A phenylalanine, paired with a tyrosine on a loop, is the landmark of this site on a bacterial glyoxalase/fosfomycin resistance/dioxygenase domain-containing protein. Beside the loop lie strands that mix hydrophobic and charged side chains. The binder is a nanobody, numbered sequentially along its chain rather than by an antibody convention. All structures and effects described here are computed, not measured, with each outcome resting on a score for the predicted interface.

Target sequence: MIKKLTPVLVVEAIESILPLWDALGFQRTAEVPHGDRLGFVILQSGAAELMYQTFDSVRADEPRVGQTFGRAGLFIEVDDLEMIAKRVPKGIEVVVERRKTFYGATEMILRDAAGNTVVLAEMEK

Starting nanobody: QVQLQESGGGLVQAGGSLRLSCAASGSSFIFRIMGWYRQAPGKQRELVAVIFDEHTNYADSVKGRFTISRDNAKNTVYLQMDSLRPEDTAVYYCNARLHPMYPKEYWGQGTQVTVSS

Predicted starting complex, target first:
């Protein structure tokens, strides 16, 4: 079961996309600069959440991830990672089979057919 | 510039309690992930406790004795340490990260906790 999905969209410039989200009533709950412009932003409206990062910021913060990161990443919280993992179709690239994270998640990292990164995270109880 | 400042460390007898605080400043945003690490002399830094939104994770050695909590209005994370043991003696470091998908980490300078037998 999927508990939450939060997209991260990678763009050339965050400032160009903000007018749409401002018009839709999203609040910028986090803004992180990269040079003289924005490098990362979190946008929220109630339970709806999404994030943007620039290509330049991705390359600077995590070169390994930036090299394999398509135009999108998805952070998906799940209730039962082992059950969901059994449903992953054959042929889907598994970047990381399993890893434990410091914030208490077990993660599986996939790359979809379009090259986007999908993180499936089960939080420990 | 983001700064994390720990406080509340000190000397305490075994079985005693301390409460650590870590306040974040210089940020216009609330860190989604905050936590505590510790390093004893001659040992590697180890995770103690972390809070991500309402989720908490503890090292096995401190479960049931330590409690992490946060006050988002103050951008502050706390570590309540009860039933302290001499092996809890270490420098305790605050750590913060905006979100799991954003890798930048911030560290405090550390606060000494010493538990005497």
């Amino acid at each position: 079961m999927i508990k939450k999905l939060t997209p991260v969209l990678v763009v050339e410039a965050i400032e160009s996309i903000l007018p749409l989200w401002d018009a839709l009533g999203f609040q910028r709950t986090a803004e992180v600069p990269h040079g003289d412009r924005l490098g990362f932003v979190i946008l929220q409206s109630g339970a709806a959440e999404l994030m943007y990062q620039t290509f330049d910021s991705v390359r600077a913060d995590e070169p390994r991830v930036g090299q394999t990161f398509g135009r999108a990443g998805l952070f998906i919280e799940v209730d039962d990672l082992e059950m969901i993992a059994k449903r992953v179709p054959k042929g889907i690239e598994v970047v990381v089979e399993r890893r434990k994270t410091f914030y208490g998640a077990t993660e599986m990292i996939l790359r979809d057919a379009a090259g986007n990164t999908v993180v499936l995270a089960e939080m420990e109880k | 510039q983001v700064q994390l400042q720990e406080s509340g460390g000190g000397l305490v007898q075994a079985g005693g309690s301390l409460r650590l605080s870590c306040a974040a400043s210089g940020s216009s945003f609330i860190f989604r992930i905050m936590g505590w690490y510790r390093q004893a002399p001659g040992k590697q830094r180890e995770l103690v406790a972390v809070i991500f939104d309402e989720h908490t994770n503890y090292a096995d050695s401190v479960k049931g004795r330590f409690t992490i909590s946060r006050d988002n209005a103050k951008n502050t994370v706390y570590l309540q340490m009860d039933s302290l043991r001499p092996e809890d003696t270490a420098v305790y470091y605050c750590n913060a990260r905006l979100h799991p998908m954003y890798p930048k980490e911030y560290w405090g300078q550390g606060t000494q906790v010493t538990v005497s037998s």

The starting design is the running best until a variant surpasses it. Changing the binder's Phe29 to Met and Leu98 to Gly is predicted to impair binding severely. Phe29 in CDR1 lies against the target's Ala30 and Val32, while Leu98 in CDR3 covers Ala30, Phe40 and Ile42. The variant cannot be placed with confidence. Both substitutions remove bulk from one hydrophobic patch, and either could be responsible.

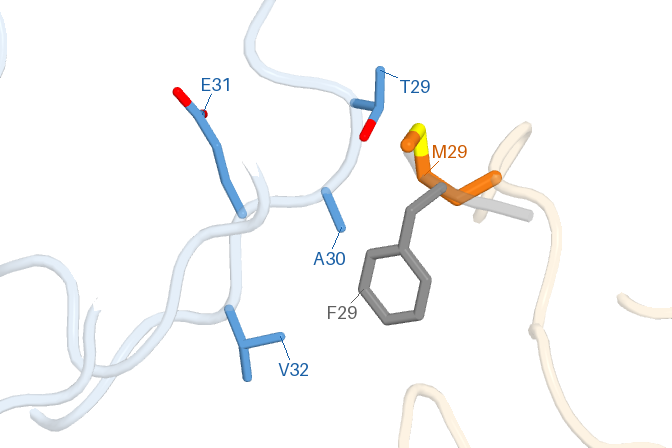
Phe29 to Met, laid onto the earlier pose near the target's Ala30 and Val32, with the old side chain gray, the new one orange and target residues blue. The close-ups each come from a single predicted structure, whose polar contacts are dashed; a bond that most other predictions lack is treated as absent in the text.

Pro103 to Tyr, in the binder's CDR3, leaves the score essentially unchanged. The proline touches the target's Asp61, whereas the tyrosine reaches Val65. One contact apparently substitutes for the other, and proline stays.

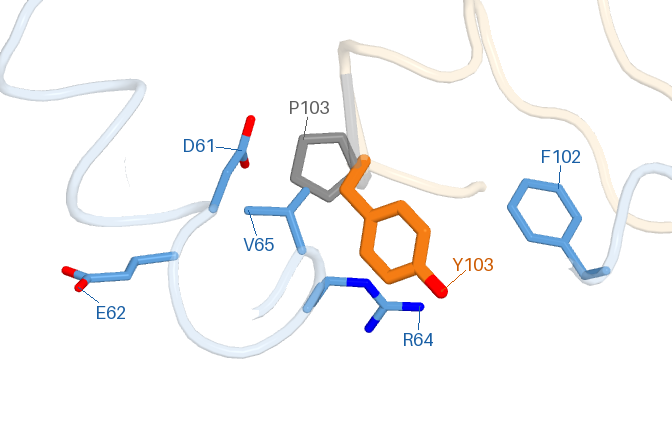
Pro103 to Tyr, with the target's Asp61, Arg64 and Val65.

Replacing Val50 of CDR2 with Lys is computed to be unfavorable. Valine nestles against the target's aromatic loop pair, Phe102 and Tyr103, and with lysine the pose becomes uncertain. A long, charged side chain probably fits poorly where a compact nonpolar one meets the rings.

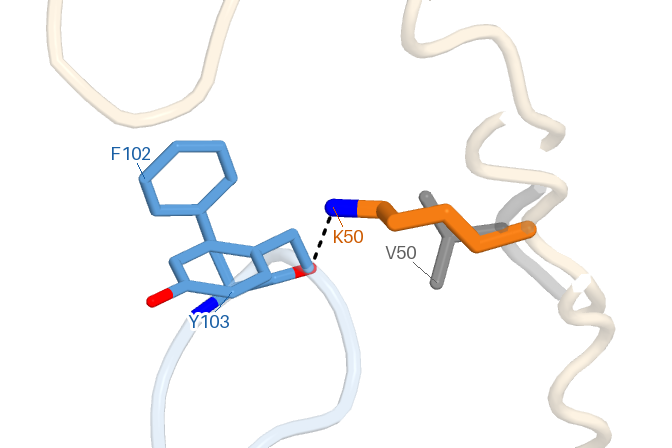
Val50 to Lys, with the target's Phe102 and Tyr103.

His55 to Arg, also in CDR2, is expected to make little difference to affinity. Arginine gives up the histidine's packing on the target's Met123 and forms a salt bridge with Glu77. An ion pair must repay the cost of shedding water, which may be why the exchange comes out even. Histidine is retained.

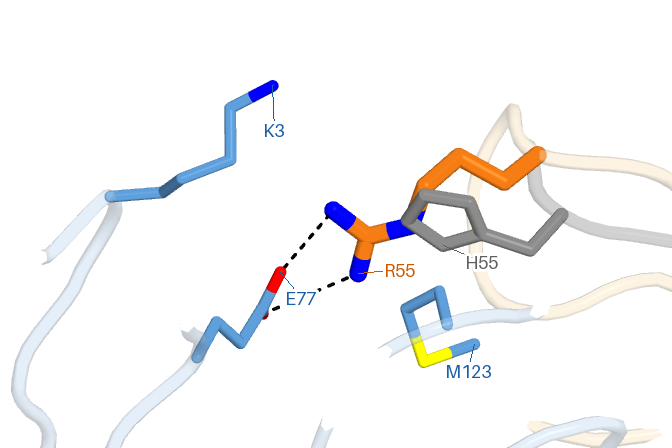
His55 to Arg, with the target's Glu77 and Met123.

The variant with Asn57 changed to His is superior by the score and becomes the running best. In CDR2, asparagine hydrogen-bonds to the backbone of the target's Phe102 and touches Gly104. Histidine loses that bond but lies against Tyr103, Gly104 and Glu124, hydrogen-bonding to the glutamate. Its ring plausibly helps by combining a flat packing surface with a polar group. Elsewhere, the binder's Pro103 gains contact with the target's Arg64, and the binder's Ile33 slips off Tyr103.

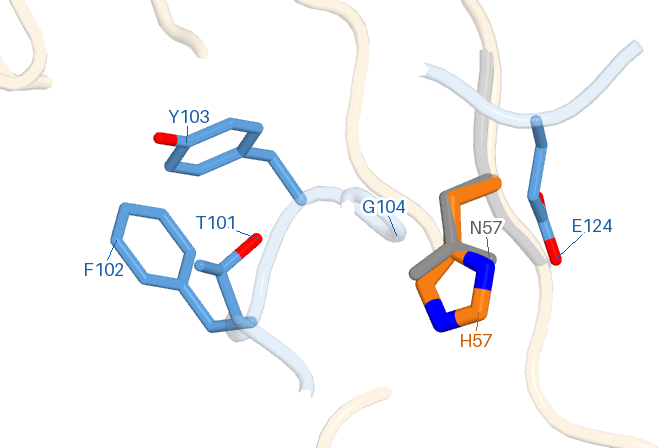
Asn57 to His, with the target's Phe102, Tyr103, Gly104 and Glu124.

Substituting Asn for the binder's Tyr102 is expected to reduce affinity sharply. This CDR3 ring rests on the target's Val32 and Phe40, and the variant has no reliable pose. A small polar amide is probably a poor cover for those nonpolar side chains.

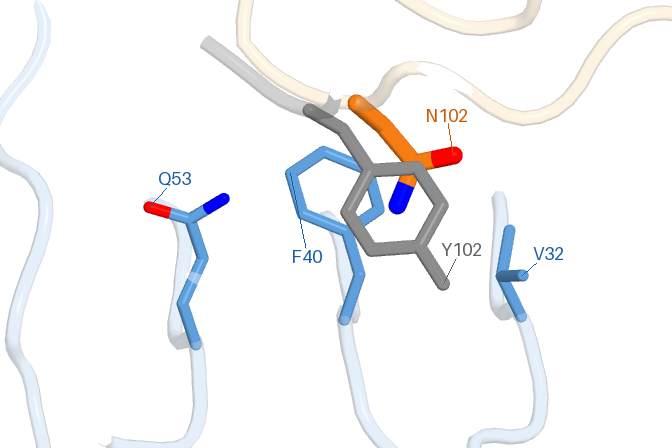
Tyr102 to Asn, with the target's Val32, Phe40 and Gln53.

Met101 to Ala, together with Tyr102 to Phe, gives a binder far inferior by the score. Met101 of CDR3 reaches into a hollow formed by the target's Val8, Met51, Gly73, Phe75 and Val119, while Tyr102 sits on Val32 and Phe40. No dependable pose emerges. Alanine would leave the hollow largely empty, but a cost from losing the tyrosine hydroxyl cannot be excluded.

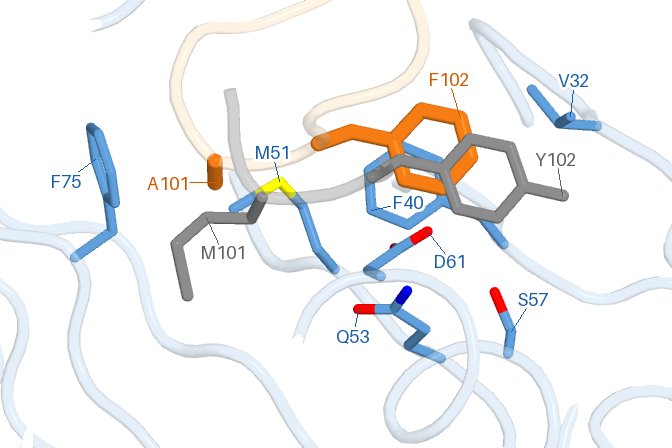
Met101 to Ala and Tyr102 to Phe, with the target's Val32, Phe40, Met51 and Phe75.

Met101 to Leu is computed to be about neutral. Leucine keeps the target's Met51 and Phe75 but no longer reaches Val8, Gly73 or Val119. Around it, the binder's Ile33 and Tyr102 pick up the target's Tyr103 and Gln53, respectively, while Phe29 leaves Val32 and Leu98 leaves Ile42. A sizable hydrophobic side chain seems sufficient, even with a shorter reach. Methionine remains in the running best.

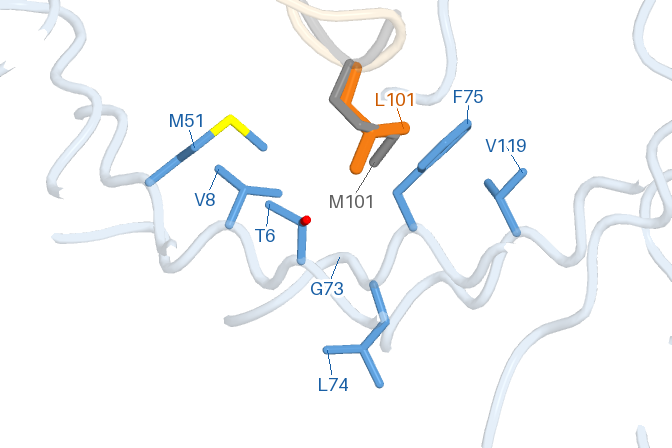
Met101 to Leu, with the target's Val8, Met51, Phe75 and Val119.

Asp53 to Asn in CDR2, combined with Arg97 to Tyr in CDR3, is predicted to improve binding greatly, and both are carried forward with His57. Asp53 has no persistent target contact, and asparagine only grazes the target's Lys4. Tyr97 meets the target's Phe102 as arginine did, now ring against ring.

CDR1 also settles differently. The binder's Ile30 packs on the target's strand residue Thr29 and forms a backbone-to-backbone hydrogen bond with it. The binder's Arg32 bonds to Thr29 too and escapes the like charge of Lys4, although Leu98 loses Ile42. These shifts may contribute to the gain, which cannot be assigned to either substitution alone.

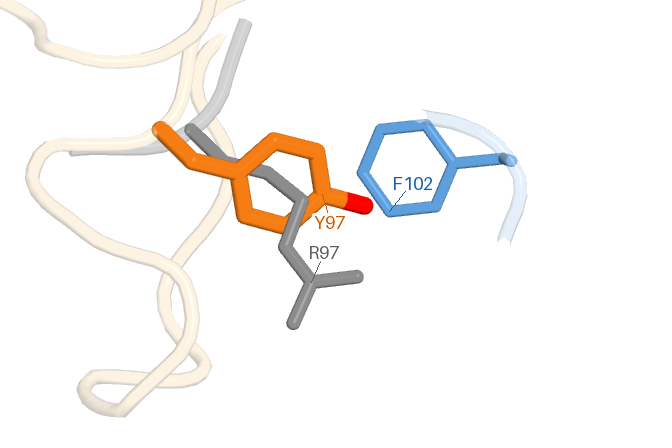
Arg97 to Tyr, with the target's Phe102.

With Met101 changed to Asp, predicted binding is greatly impaired. Methionine now both fills its hollow and makes a backbone hydrogen bond to the target's Arg64; aspartate yields no trustworthy pose. Since leucine was tolerated, the likely difficulty is placing a short, charged side chain among nonpolar ones.

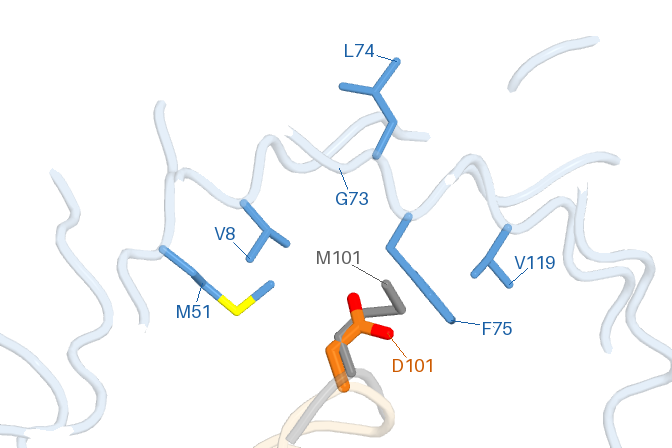
Met101 to Asp, with the target's Val8, Met51, Phe75 and Val119.

The CDR3 substitutions Pro100 to Ala and Tyr106 to Glu are together computed to be highly unfavorable. Alanine preserves proline's contacts with the target's Phe75 and Tyr103, while glutamate loses tyrosine's glancing touch on Val32. Leu98 regains the target's Ile42, but the binder's Ile30 and Arg32 both release Thr29. The loss of that anchorage may matter, though it cannot be traced to one substitution.

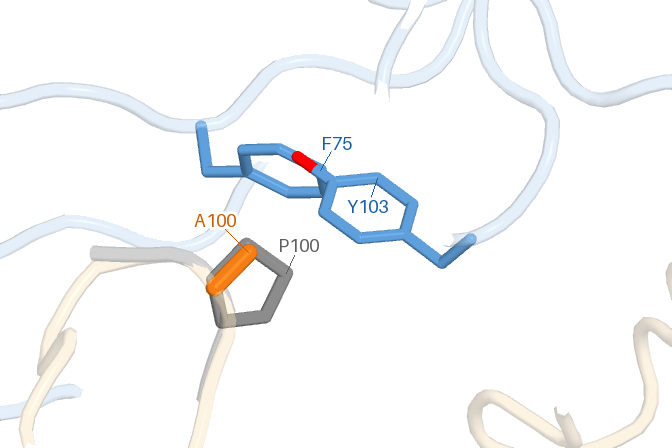
Pro100 to Ala, with the target's Phe75 and Tyr103.

Ile30 to Gln, in CDR1, is expected to reduce affinity substantially. Glutamine keeps both the backbone hydrogen bond and the packing with the target's Thr29, and the binder's framework residue Leu47 gains contact with the target's Phe102. The contacts do not explain this result.

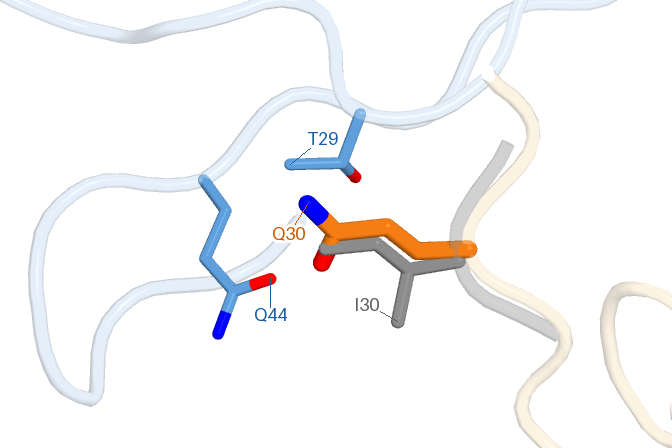
Ile30 to Gln, with the target's Thr29 and Gln44.

The variant carrying Ile30 to Ser is markedly inferior by the score. Serine only brushes the target's Thr29 and lacks the backbone bond, though Leu98 recovers Ile42. Because glutamine kept that bond and also fared badly, the common cause may be the loss of isoleucine's nonpolar, beta-branched side chain, a type that favors an extended backbone.

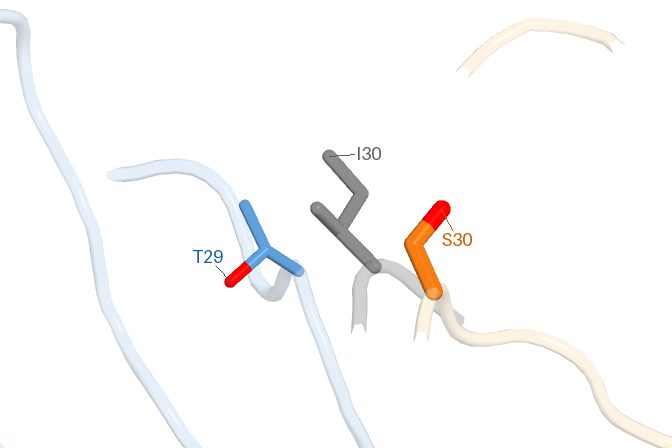
Ile30 to Ser, with the target's Thr29.

Changing Phe29 to Ala and His99 to Ser is predicted to impair binding heavily. The binder's Phe29, now against the target's Ala30 and Glu31, keeps only Ala30 as alanine. In CDR3, His99 spans the target's Met51 and Phe75, whereas serine reaches only Met51. Ile30 and Arg32 also detach from Thr29. Removing the rings seems to loosen the fit, but their separate roles are unresolved.

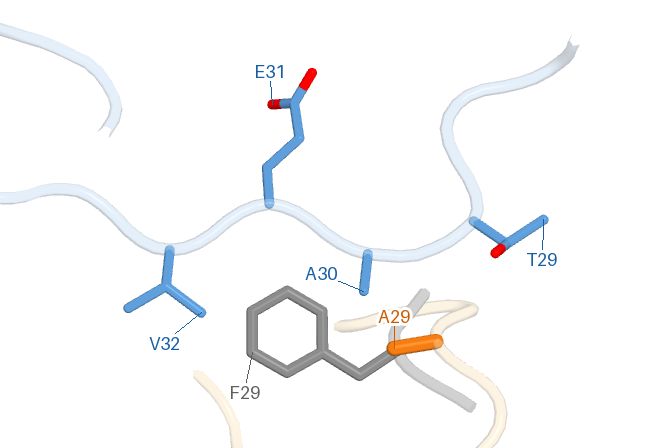
Phe29 to Ala, with the target's Thr29, Ala30 and Glu31.

Arg32 to Met with Phe52 to Tyr is computed to be strongly unfavorable. Arg32 of CDR1 hydrogen-bonds to the target's Thr29 and Gln44, lies on Ile42 and forms a salt bridge with Glu49. Phe52 of CDR2 sits among the target's Phe75, Tyr103 and Met123. The variant's placement is uncertain. Methionine cannot reproduce arginine's polar network, and tyrosine adds a hydroxyl in largely nonpolar surroundings; either could be costly.

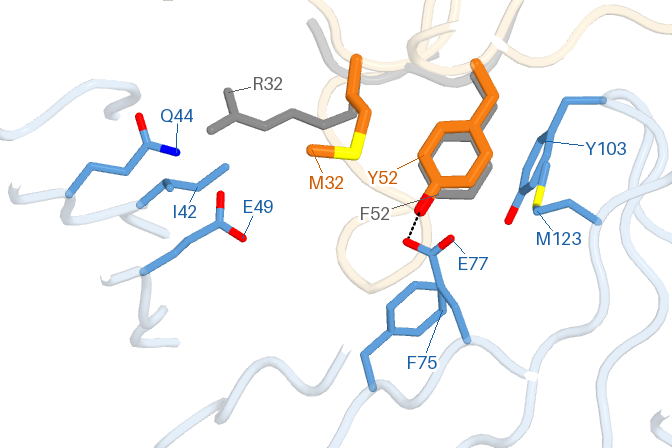
Arg32 to Met and Phe52 to Tyr, with the target's Gln44, Glu49, Phe75 and Met123.

A large drop in affinity is expected when the binder's Tyr102 becomes Glu. Glutamate still touches the target's Val32 and Phe40, but loses Gln53 and brings its negative charge close to Asp61. Nearby contacts rearrange, with Leu98 leaving the target's Phe40 and Met101 leaving Gly73, despite a new backbone bond from Met101 to Gln53. Repulsion may add to the penalty, but neutral asparagine also fared badly, which points to the loss of the aromatic ring.

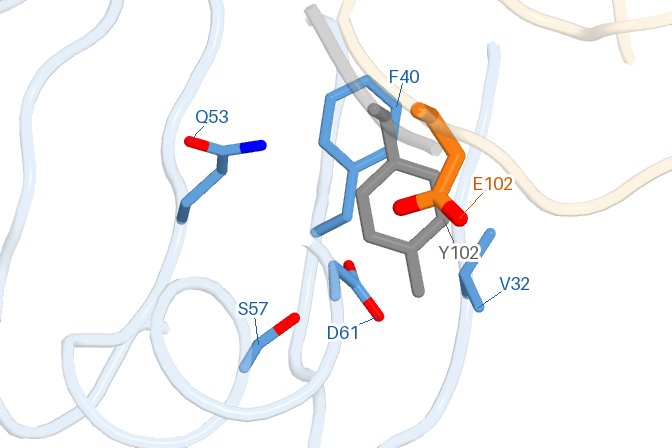
Tyr102 to Glu, with the target's Val32, Phe40, Gln53 and Asp61.

His99 to Phe and Pro100 to Tyr make the binder much inferior by the score. These CDR3 neighbors share the target's Phe75, with histidine also touching Met51 and proline touching Tyr103. The variant finds no convincing pose, perhaps because the larger rings crowd this space.

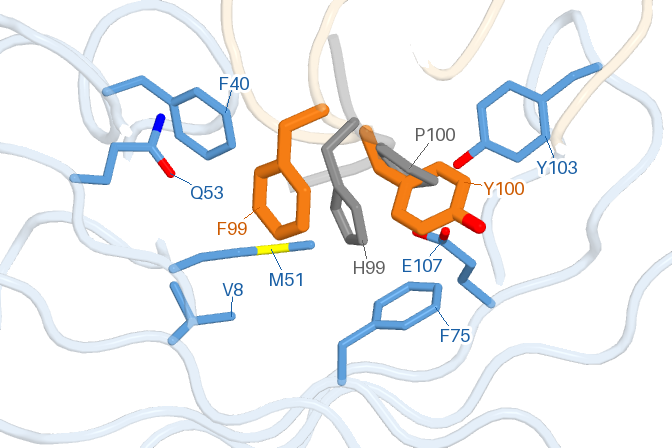
His99 to Phe and Pro100 to Tyr, with the target's Met51, Phe75 and Tyr103.

On its own, Pro100 to Tyr is predicted to impair binding severely. Proline's fit against the target's Phe75 and Tyr103 again gives way to an uncertain pose. This substitution is therefore enough to account for the preceding result, leaving the effect of Phe99 unknown. The variant containing the smaller Ala100 also fared badly, so proline's restraint on the loop may count as well as its size.

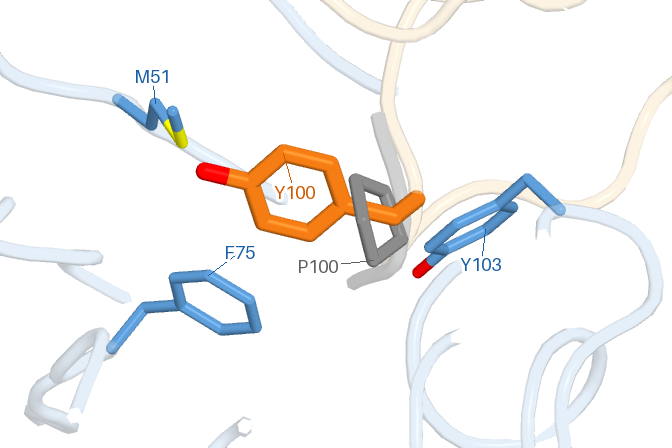
Pro100 to Tyr, with the target's Met51, Phe75 and Tyr103.

The overall best design carries Asp53 to Asn, Asn57 to His and Arg97 to Tyr. It is far superior to the start by the score, and its interface is predicted with confidence.

Final nanobody: QVQLQESGGGLVQAGGSLRLSCAASGSSFIFRIMGWYRQAPGKQRELVAVIFNEHTHYADSVKGRFTISRDNAKNTVYLQMDSLRPEDTAVYYCNAYLHPMYPKEYWGQGTQVTVSS

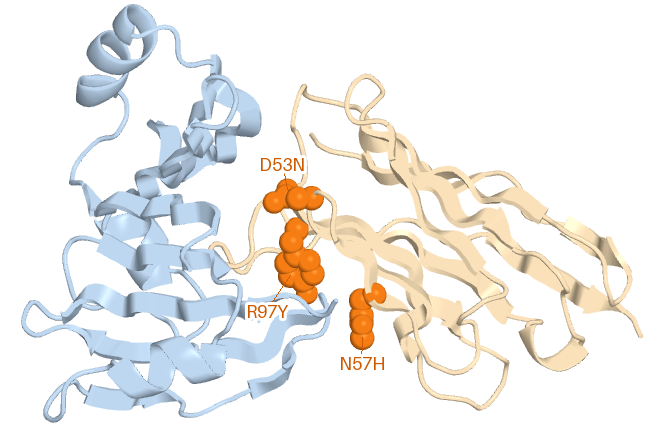
The whole final complex, with the target pale blue, the binder pale orange and side chains that differ from the start as orange spheres.

The predictions favor a binder whose CDR3 covers the target's hydrophobic strands. That means Met or Leu at binder position 101 against the target's Met51 and Phe75, tyrosine at 102 over Val32 and Phe40, and proline at 100. Around the target's aromatic loop, they favor a compact nonpolar residue at binder position 50 and histidine at 57, which also bonds to the target's Glu124. Tyr97 and Asn53 are supported as a pair, and CDR1 does best with Ile30 against the target's Thr29.

The binder's Phe29, Phe52, Leu98 and His99 supply further packing, and Arg32 pairs with the target's Glu49. All appear worth keeping, although each was changed only alongside another residue. Binder positions 55 and 103 show some latitude. The predictions argue against charge at binder positions 50, 101 and 102, polar replacements for Ile30 or Tyr102, and a bulky ring at 100.